# A minibinder against a DinB family protein: the interface, edit by edit

The target is a DinB family protein from the Parcubacteria group, possibly a single domain of it: MTNKEFFLKTMADEAPRFRKAIDALPEDKLTHKVHDRARDAGNLAAQLAVQWKAISGIVTTGTPDFDPHEMESPSKADMLEKFDKYVPKMMEDVKNASDDEWENGEASMGDWKDTRSGMSWGFLFDAIHHRGQLTTYLRAMGAQVPAIYGPSADFQN

The starting design is an 87-residue minibinder: SDDDDADLRAYVLYDNDDYAIVYVTLRRNGESLAGSVRVSLDNGTARVTLENSDSGTTRTATVSFDGDSFTVVLDDDPDVRVRVPYR

Co-folded model of the target and the binder:
Amino acid sequence: MTNKEFFLKTMADEAPRFRKAIDALPEDKLTHKVHDRARDAGNLAAQLAVQWKAISGIVTTGTPDFDPHEMESPSKADMLEKFDKYVPKMMEDVKNASDDEWENGEASMGDWKDTRSGMSWGFLFDAIHHRGQLTTYLRAMGAQVPAIYGPSADFQN
Amino acid sequence: SDDDDADLRAYVLYDNDDYAIVYVTLRRNGESLAGSVRVSLDNGTARVTLENSDSGTTRTATVSFDGDSFTVVLDDDPDVRVRVPYR
Repeated sequence: MTNKEFFLKTMADEAPRFRKAIDALPEDKLTHKVHDRARDAGNLAAQLAVQWKAISGIVTTGTPDFDPHEMESPSKADMLEKFDKYVPKMMEDVKNASDDEWENGEASMGDWKDTRSGMSWGFLFDAIHHRGQLTTYLRAMGAQVPAIYGPSADFQN
Repeated sequence: SDDDDADLRAYVLYDNDDYAIVYVTLRRNGESLAGSVRVSLDNGTARVTLENSDSGTTRTATVSFDGDSFTVVLDDDPDVRVRVPYR
């Protein structure tokens, strides 16, 4: 299994788990903060919905494609629509990149310079971290916290 | 009904020589459901559970591969279906 194939398989397995976390956030809790200086829940969820477009930019141009306006005052319907659009598009863009472009192609974001694979994995790990934060917000606000990893998603014997 | 549109979509997120992971979304009556399932590329069939984690709503669809395309059929409303080429 190549590094690119492993990224694609990993994200294909993770995609429904990201969606469950965003989906579980009630519409009337989008402006909720667990602390006065913390991000609001809607902003955190919006990042998890739209950041896959950034990976598309990394693999197609070498720079993240990210519009901060997409995180301003999002509705839940908007977040889910963008997730369902950006994830499959990003997966197709990664699949269409050659292994050489993936492993050796250059990427940059400000002072961060890396291979396209290195930066793309970095964004995926950051997303998993922020999903953990979102589930903590869900518990703190008393929302239903969906099973992110079920028996079929557990370590497969 | 005139205003009761269903929007069923499917995407092949990952594939290898043996199987594909098919991601399915259903939008209907302002609600969004999703799920994913592994489908054998040897003319396989699998059932996917589509869910909305906020409302708890679930439905099922059947995903089948005929060698060229995936067909997704909503189990309780078979006129709601989509065909997605494998490529």

The site is mostly helical. The binder's first strand lies across target Leu8, Lys9, Ala12, Pro88 and Met91 and reaches Lys95. Its next two strands face target Arg19 and Asp84, while a loop meets target Asp23, Ala24 and Lys76.

All structures and binding effects here are computed, and none has been checked by experiment. Each variant is built on, and compared with, the best design so far, called the template. Edited residues are always the binder's.

## The sheet over target Arg19

With Leu13→Pro and Tyr23→Lys, predicted binding deteriorates sharply, and no reliable complex emerges. Leu13 rests against target Ala12, Pro88 and Met91, and Tyr23 hydrogen-bonds to target Arg19 and Asp84. Proline removes a backbone hydrogen-bond donor from a strand, while lysine brings positive charge toward an arginine, so either could be responsible.

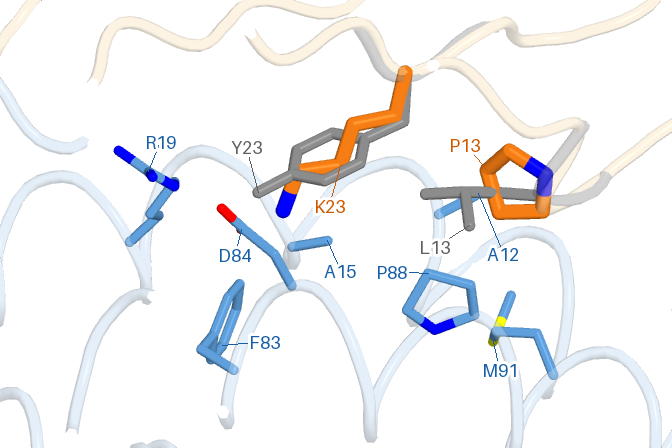
Leu13→Pro and Tyr23→Lys, laid onto the template's pose near target Ala12, Arg19, Asp84 and Pro88, with old side chains gray, new ones orange and target residues blue. These views use one predicted model apiece and draw its polar contacts as dashes; the text follows the consensus of the predictions, so the two can differ.

When Tyr23→Trp and Glu51→Ala are introduced, modelled binding weakens. Tryptophan still leans on target Arg19 and reaches Phe83, but both of the tyrosine's hydrogen bonds disappear. Glu51 only grazes target Lys20 and Asp23, which makes the missing hydroxyl the likelier cause.

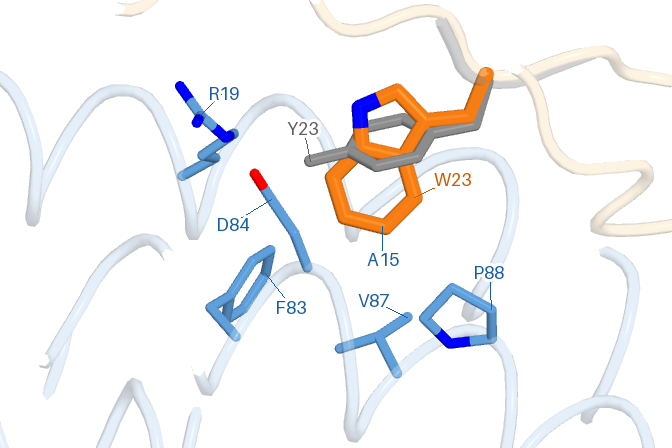
Tyr23→Trp with target Arg19, Phe83 and Asp84.

Introduce Ala34→Glu and Ser53→Tyr, and the prediction is a steep decline in binding, with no dependable placement. In the template, Ala34 sits against target Arg19, and Ser53 nestles by target Asp23 and Ala24, with a backbone hydrogen bond to Asp23. Larger side chains may not fit these close approaches.

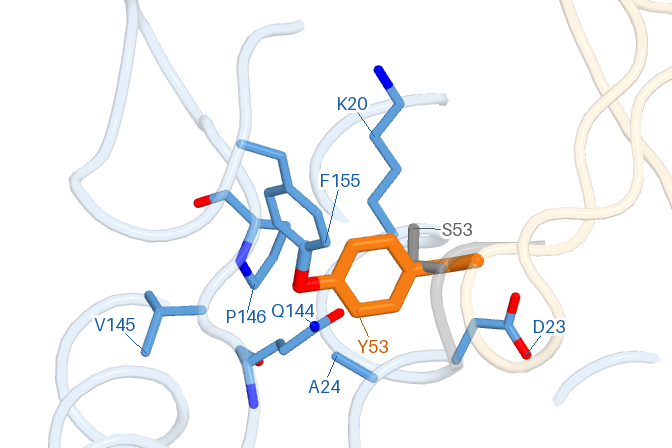
Ser53→Tyr with target Lys20, Asp23 and Ala24.

## The first strand and its neighbours

With Tyr14→Leu and Asp15→Glu in place, expected binding is far weaker, and the binder's position is uncertain. Tyr14 covers target Leu8 and Lys9, and Asp15 forms a salt bridge with target Lys95. Glutamate preserves that charge, whereas leucine gives up a broad ring and its hydroxyl, so suspicion falls on position 14.

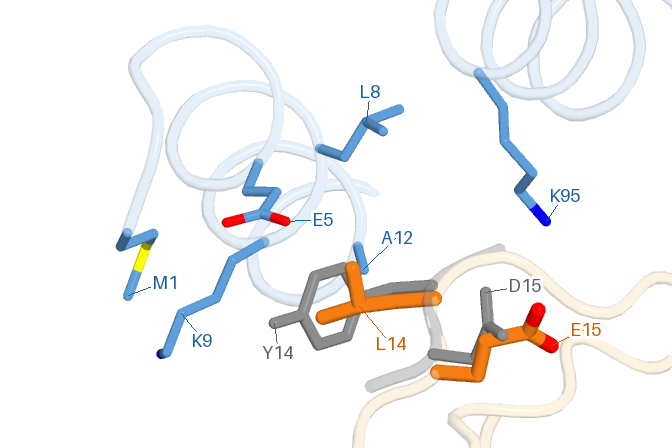
Tyr14→Leu and Asp15→Glu with target Leu8, Lys9 and Lys95.

In the Tyr11→Ala, Tyr14→Phe variant, predicted recognition of the target is poorer. The binder shifts to another surface: position 11 leaves target Pro88 for Phe66, Pro68 and Met71, and position 14 leaves target Leu8 and Lys9 for Trp112, Gly122, Phe123 and Asp126. One or both tyrosines may help specify the original site.

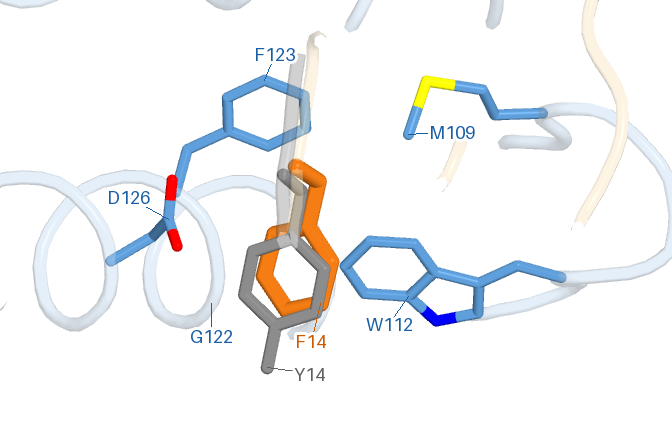
Tyr14→Phe, with the old binder laid onto the new pose, near target Trp112, Phe123 and Asp126.

Leu13→Tyr with Arg27→Phe makes computed binding deteriorate badly. Tyr13 keeps the leucine's partners and adds target Ala15 and Val87. Phe27, however, loses the arginine's salt bridge to target Asp84 and finds no lasting contact. Wider coverage at 13 may not offset that loss, or may itself be crowding.

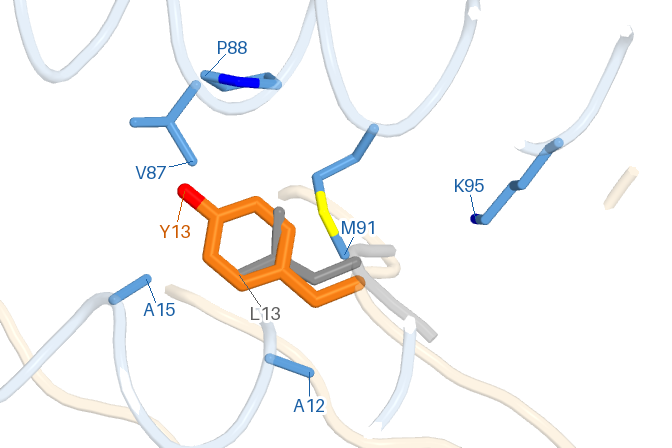
Leu13→Tyr with target Ala12, Ala15, Val87, Pro88 and Met91.

When Tyr14→Glu and Ser32→Asp enter the template, predicted binding is greatly weakened and no trustworthy arrangement appears. Acids might seem suited to target Lys9 and Arg19. Yet glutamate is a poor cover for target Leu8, and aspartate may not reproduce the geometry of the serine's hydrogen bond to Arg19.

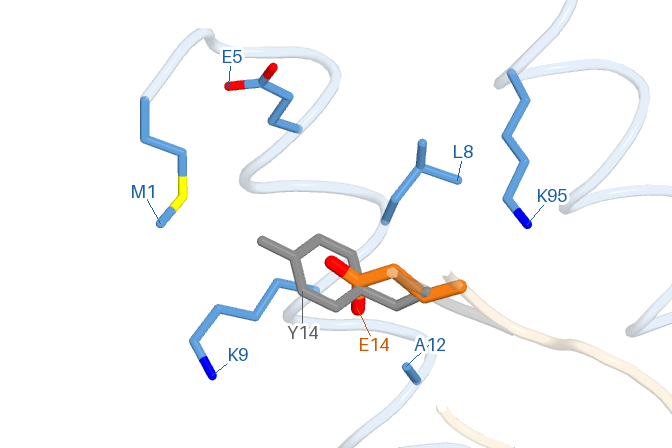
Tyr14→Glu with target Glu5, Leu8 and Lys9.

Leu13→Phe and Tyr19→Arg bring a large decline in modelled binding, leaving the complex unresolved. Phenylalanine is nonpolar but may be too bulky between target Ala12, Pro88 and Met91. The binder's Tyr19 only brushes target Lys9, though an arginine there could repel it.

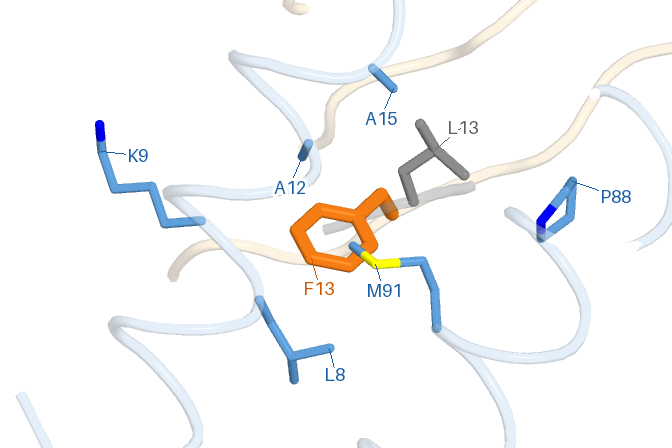
Leu13→Phe, laid onto the template's pose, with target Ala12, Pro88 and Met91.

With Leu13→Lys and Tyr19→Trp, expected binding is much weaker, again without a credible placement. Lysine would put a charge into the leucine's nonpolar patch, where it is costly to shed water. The larger ring near target Lys9 may also contribute.

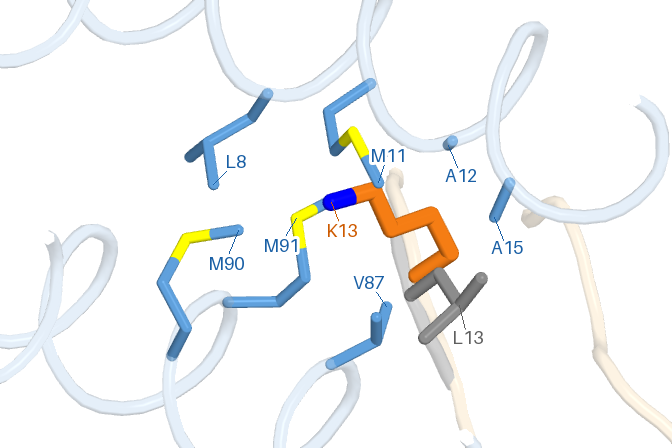
Leu13→Lys, laid onto the template's pose, with target Leu8, Ala12 and Met91.

## The surface around target Asp84

In the Thr25→Val, Arg38→Glu variant, predicted recognition is better, and both edits pass into the template. Valine keeps the threonine's contact with target Asp84, with a similar shape and a stronger taste for strands. Arg38 has no stable partner, whereas Glu38 lightly meets target Lys9, and the binder's Ile21 now contacts that lysine too. Friendlier charge or a steadier sheet could explain the gain.

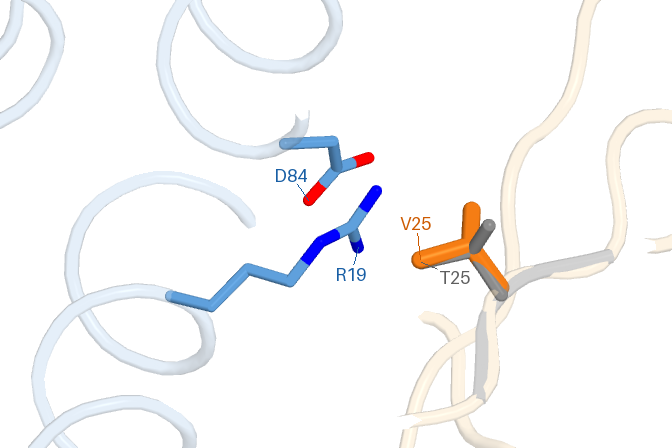
Thr25→Val with target Arg19 and Asp84.

With Tyr19→Phe and Ser32→Thr, computed binding falls well below the new template's. Phe19 lies against target Lys9 just as the tyrosine now does. Thr32 loses the serine's hydrogen bond to target Arg19, and the binder's Arg27 loses its salt bridge to target Asp84. The extra methyl group plausibly disturbs this polar cluster.

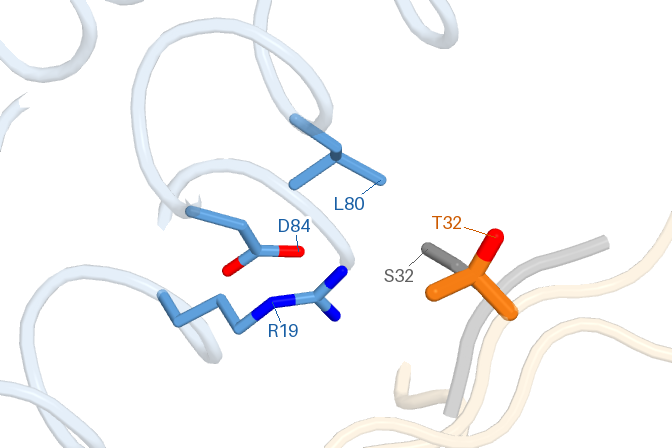
Ser32→Thr with target Arg19, Leu80 and Asp84.

When Tyr11→Trp and Asn52→Glu are added, predicted binding is essentially unchanged, and the template stays. Tryptophan keeps the contact with target Pro88 and extends to Asp84. Glu52 places like charge near target Asp23, which the asparagine only skims, and the binder's Ser53 loses contact with target Lys20. These effects may cancel, or all be small.

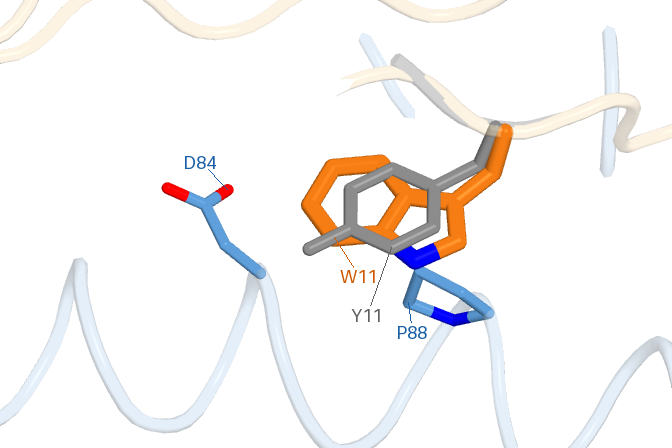
Tyr11→Trp with target Asp84 and Pro88.

Introduce Asp15→Thr and Tyr23→Leu, and modelled binding declines. Threonine reduces the salt bridge with target Lys95 to a faint touch, and leucine cannot make the hydrogen bonds to target Arg19 and Asp84. The binder's Val25 also trades target Asp84 for Arg19. Both edits remove polar links, so the blame cannot be divided.

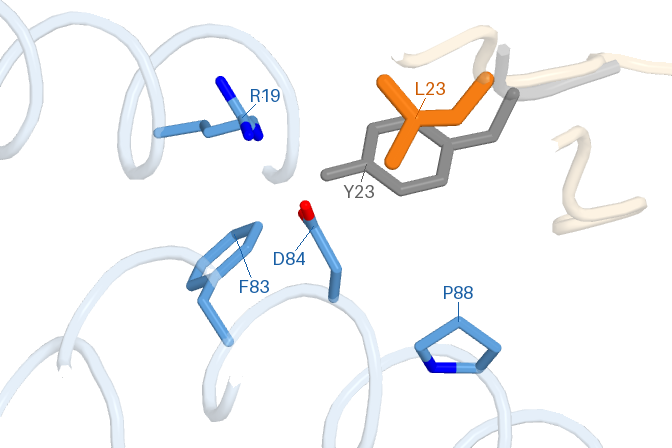
Tyr23→Leu with target Arg19, Phe83 and Asp84.

With Tyr11→Leu and Tyr23→Phe in place, expected binding is far weaker and the model cannot place the binder reliably. Position 11 loses its ring against target Pro88. Position 23 keeps a ring but loses its hydroxyl, consistent with a need for hydrogen bonds to target Arg19 and Asp84.

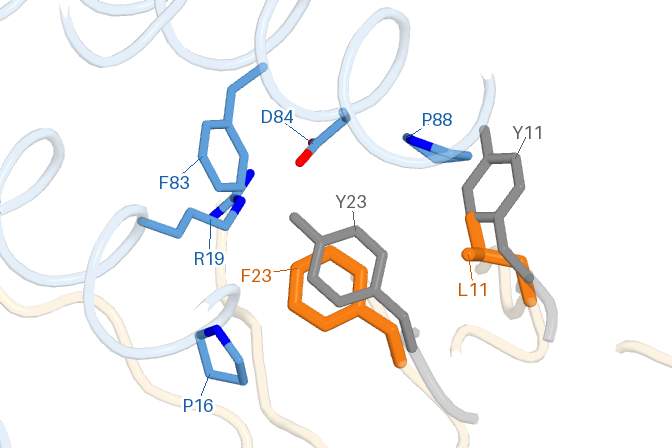
Tyr23→Phe and Tyr11→Leu with target Arg19, Asp84 and Pro88.

## The loop and the edges of the site

In the Asp15→Glu, Asp54→Glu variant, predicted recognition is intact but no better, so neither edit is kept. The salt bridges to target Lys95 and Lys76 survive, as does the backbone hydrogen bond from position 54 to target Asp23. Glu54 touches target Pro26 instead of Ala24. Tolerance of Glu15 here further implicates Tyr14→Leu in the earlier pairing.

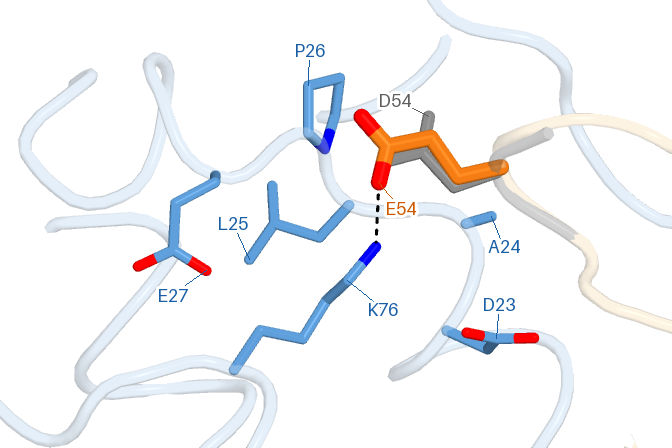
Asp54→Glu with target Asp23, Ala24, Pro26 and Lys76.

With Leu13→Glu and Leu33→Tyr, computed binding deteriorates severely and no convincing complex forms. Leu33 is only in glancing contact with target Arg19. The more evident problem is a carboxylate facing target Ala12, Pro88 and Met91, none of which can balance its charge.

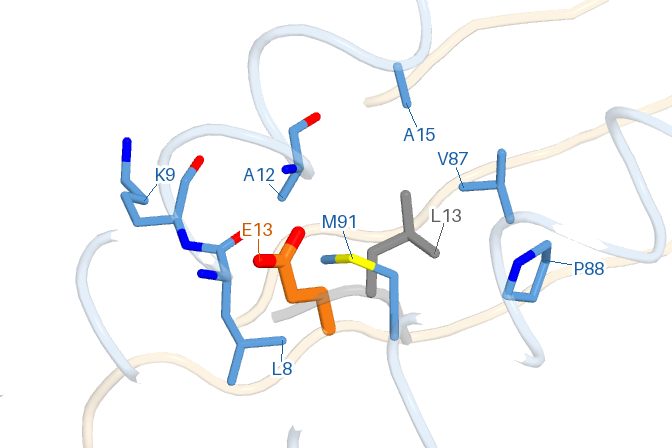
Leu13→Glu, laid onto the template's pose, with target Ala12, Pro88 and Met91.

When Arg27→Tyr and Asp54→Tyr are introduced, predicted binding improves, and this variant becomes the template. Tyr27 stays against target Asp84, replaces the salt bridge with a hydrogen bond, and removes a positive charge near target Arg19. Its hydroxyl offers what the earlier Phe27 lacked. Tyr54 gives up the contacts with target Asp23, Ala24 and Lys76 to rest on Pro26, a natural partner for an aromatic ring. Either edit could carry the gain.

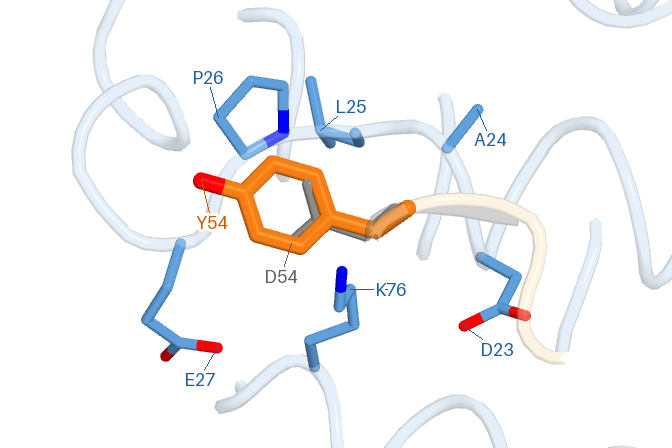
Asp54→Tyr with target Asp23, Ala24, Pro26 and Lys76.

Glu31→Arg and Ser69→Ala yield no real shift in modelled binding, and neither is retained. Both positions lack a persistent target contact before and after, which probably explains why even a charge reversal passes unnoticed.

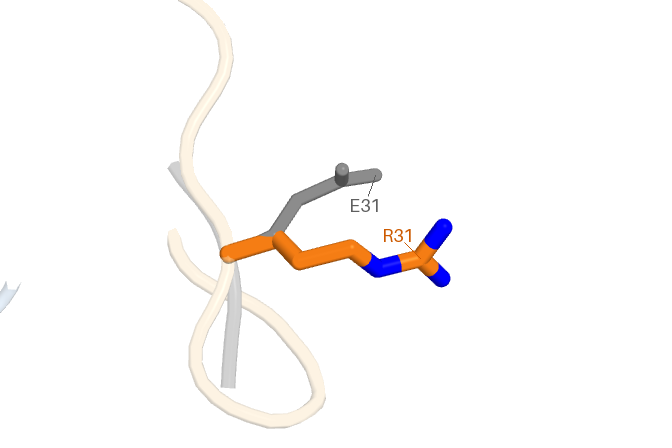
Glu31→Arg, with no target residue close enough to be drawn.

## What the target wants

The best design overall carries Thr25→Val, Arg27→Tyr, Arg38→Glu and Asp54→Tyr. It is predicted to bind far better than the starting design, with a confidently modelled interface: SDDDDADLRAYVLYDNDDYAIVYVVLYRNGESLAGSVEVSLDNGTARVTLENSYSGTTRTATVSFDGDSFTVVLDDDPDVRVRVPYR

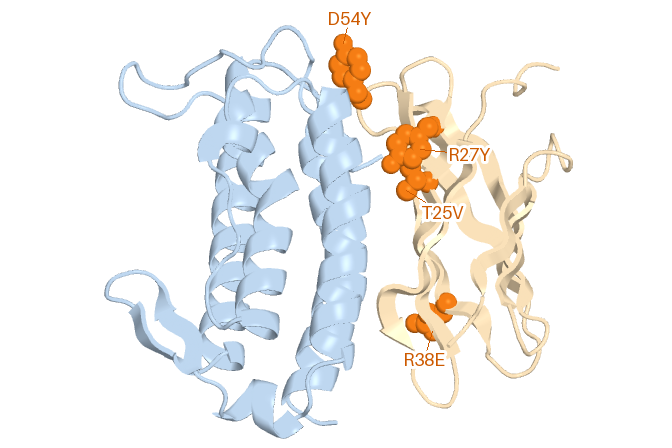
The whole final complex, with the target pale blue, the binder pale orange and side chains that differ from the start as orange spheres.

Because edits came in pairs, individual preferences remain inferences. On the first strand, the predictions favor leucine at 13 against target Ala12, Pro88 and Met91. They also favor an aromatic ring at 11 over target Pro88, tyrosine at 14 over target Leu8 and Lys9, and either acid at 15 for target Lys95.

Around target Arg19 and Asp84, they favor uncharged hydrogen-bonding side chains: tyrosine at 23 and 27, and serine at 32. Valine suits 25, and small residues are the safer choice at 34 and 53. At the margins, the favored design has Tyr19, Ile21 and Glu38 near target Lys9, and Tyr54 on target Pro26.

The predictions argue against charge, proline or a large ring at 13, against losing the hydroxyl at 23, and against enlarging Ser32. Additional contacts alone are no guarantee of stronger predicted binding at this site.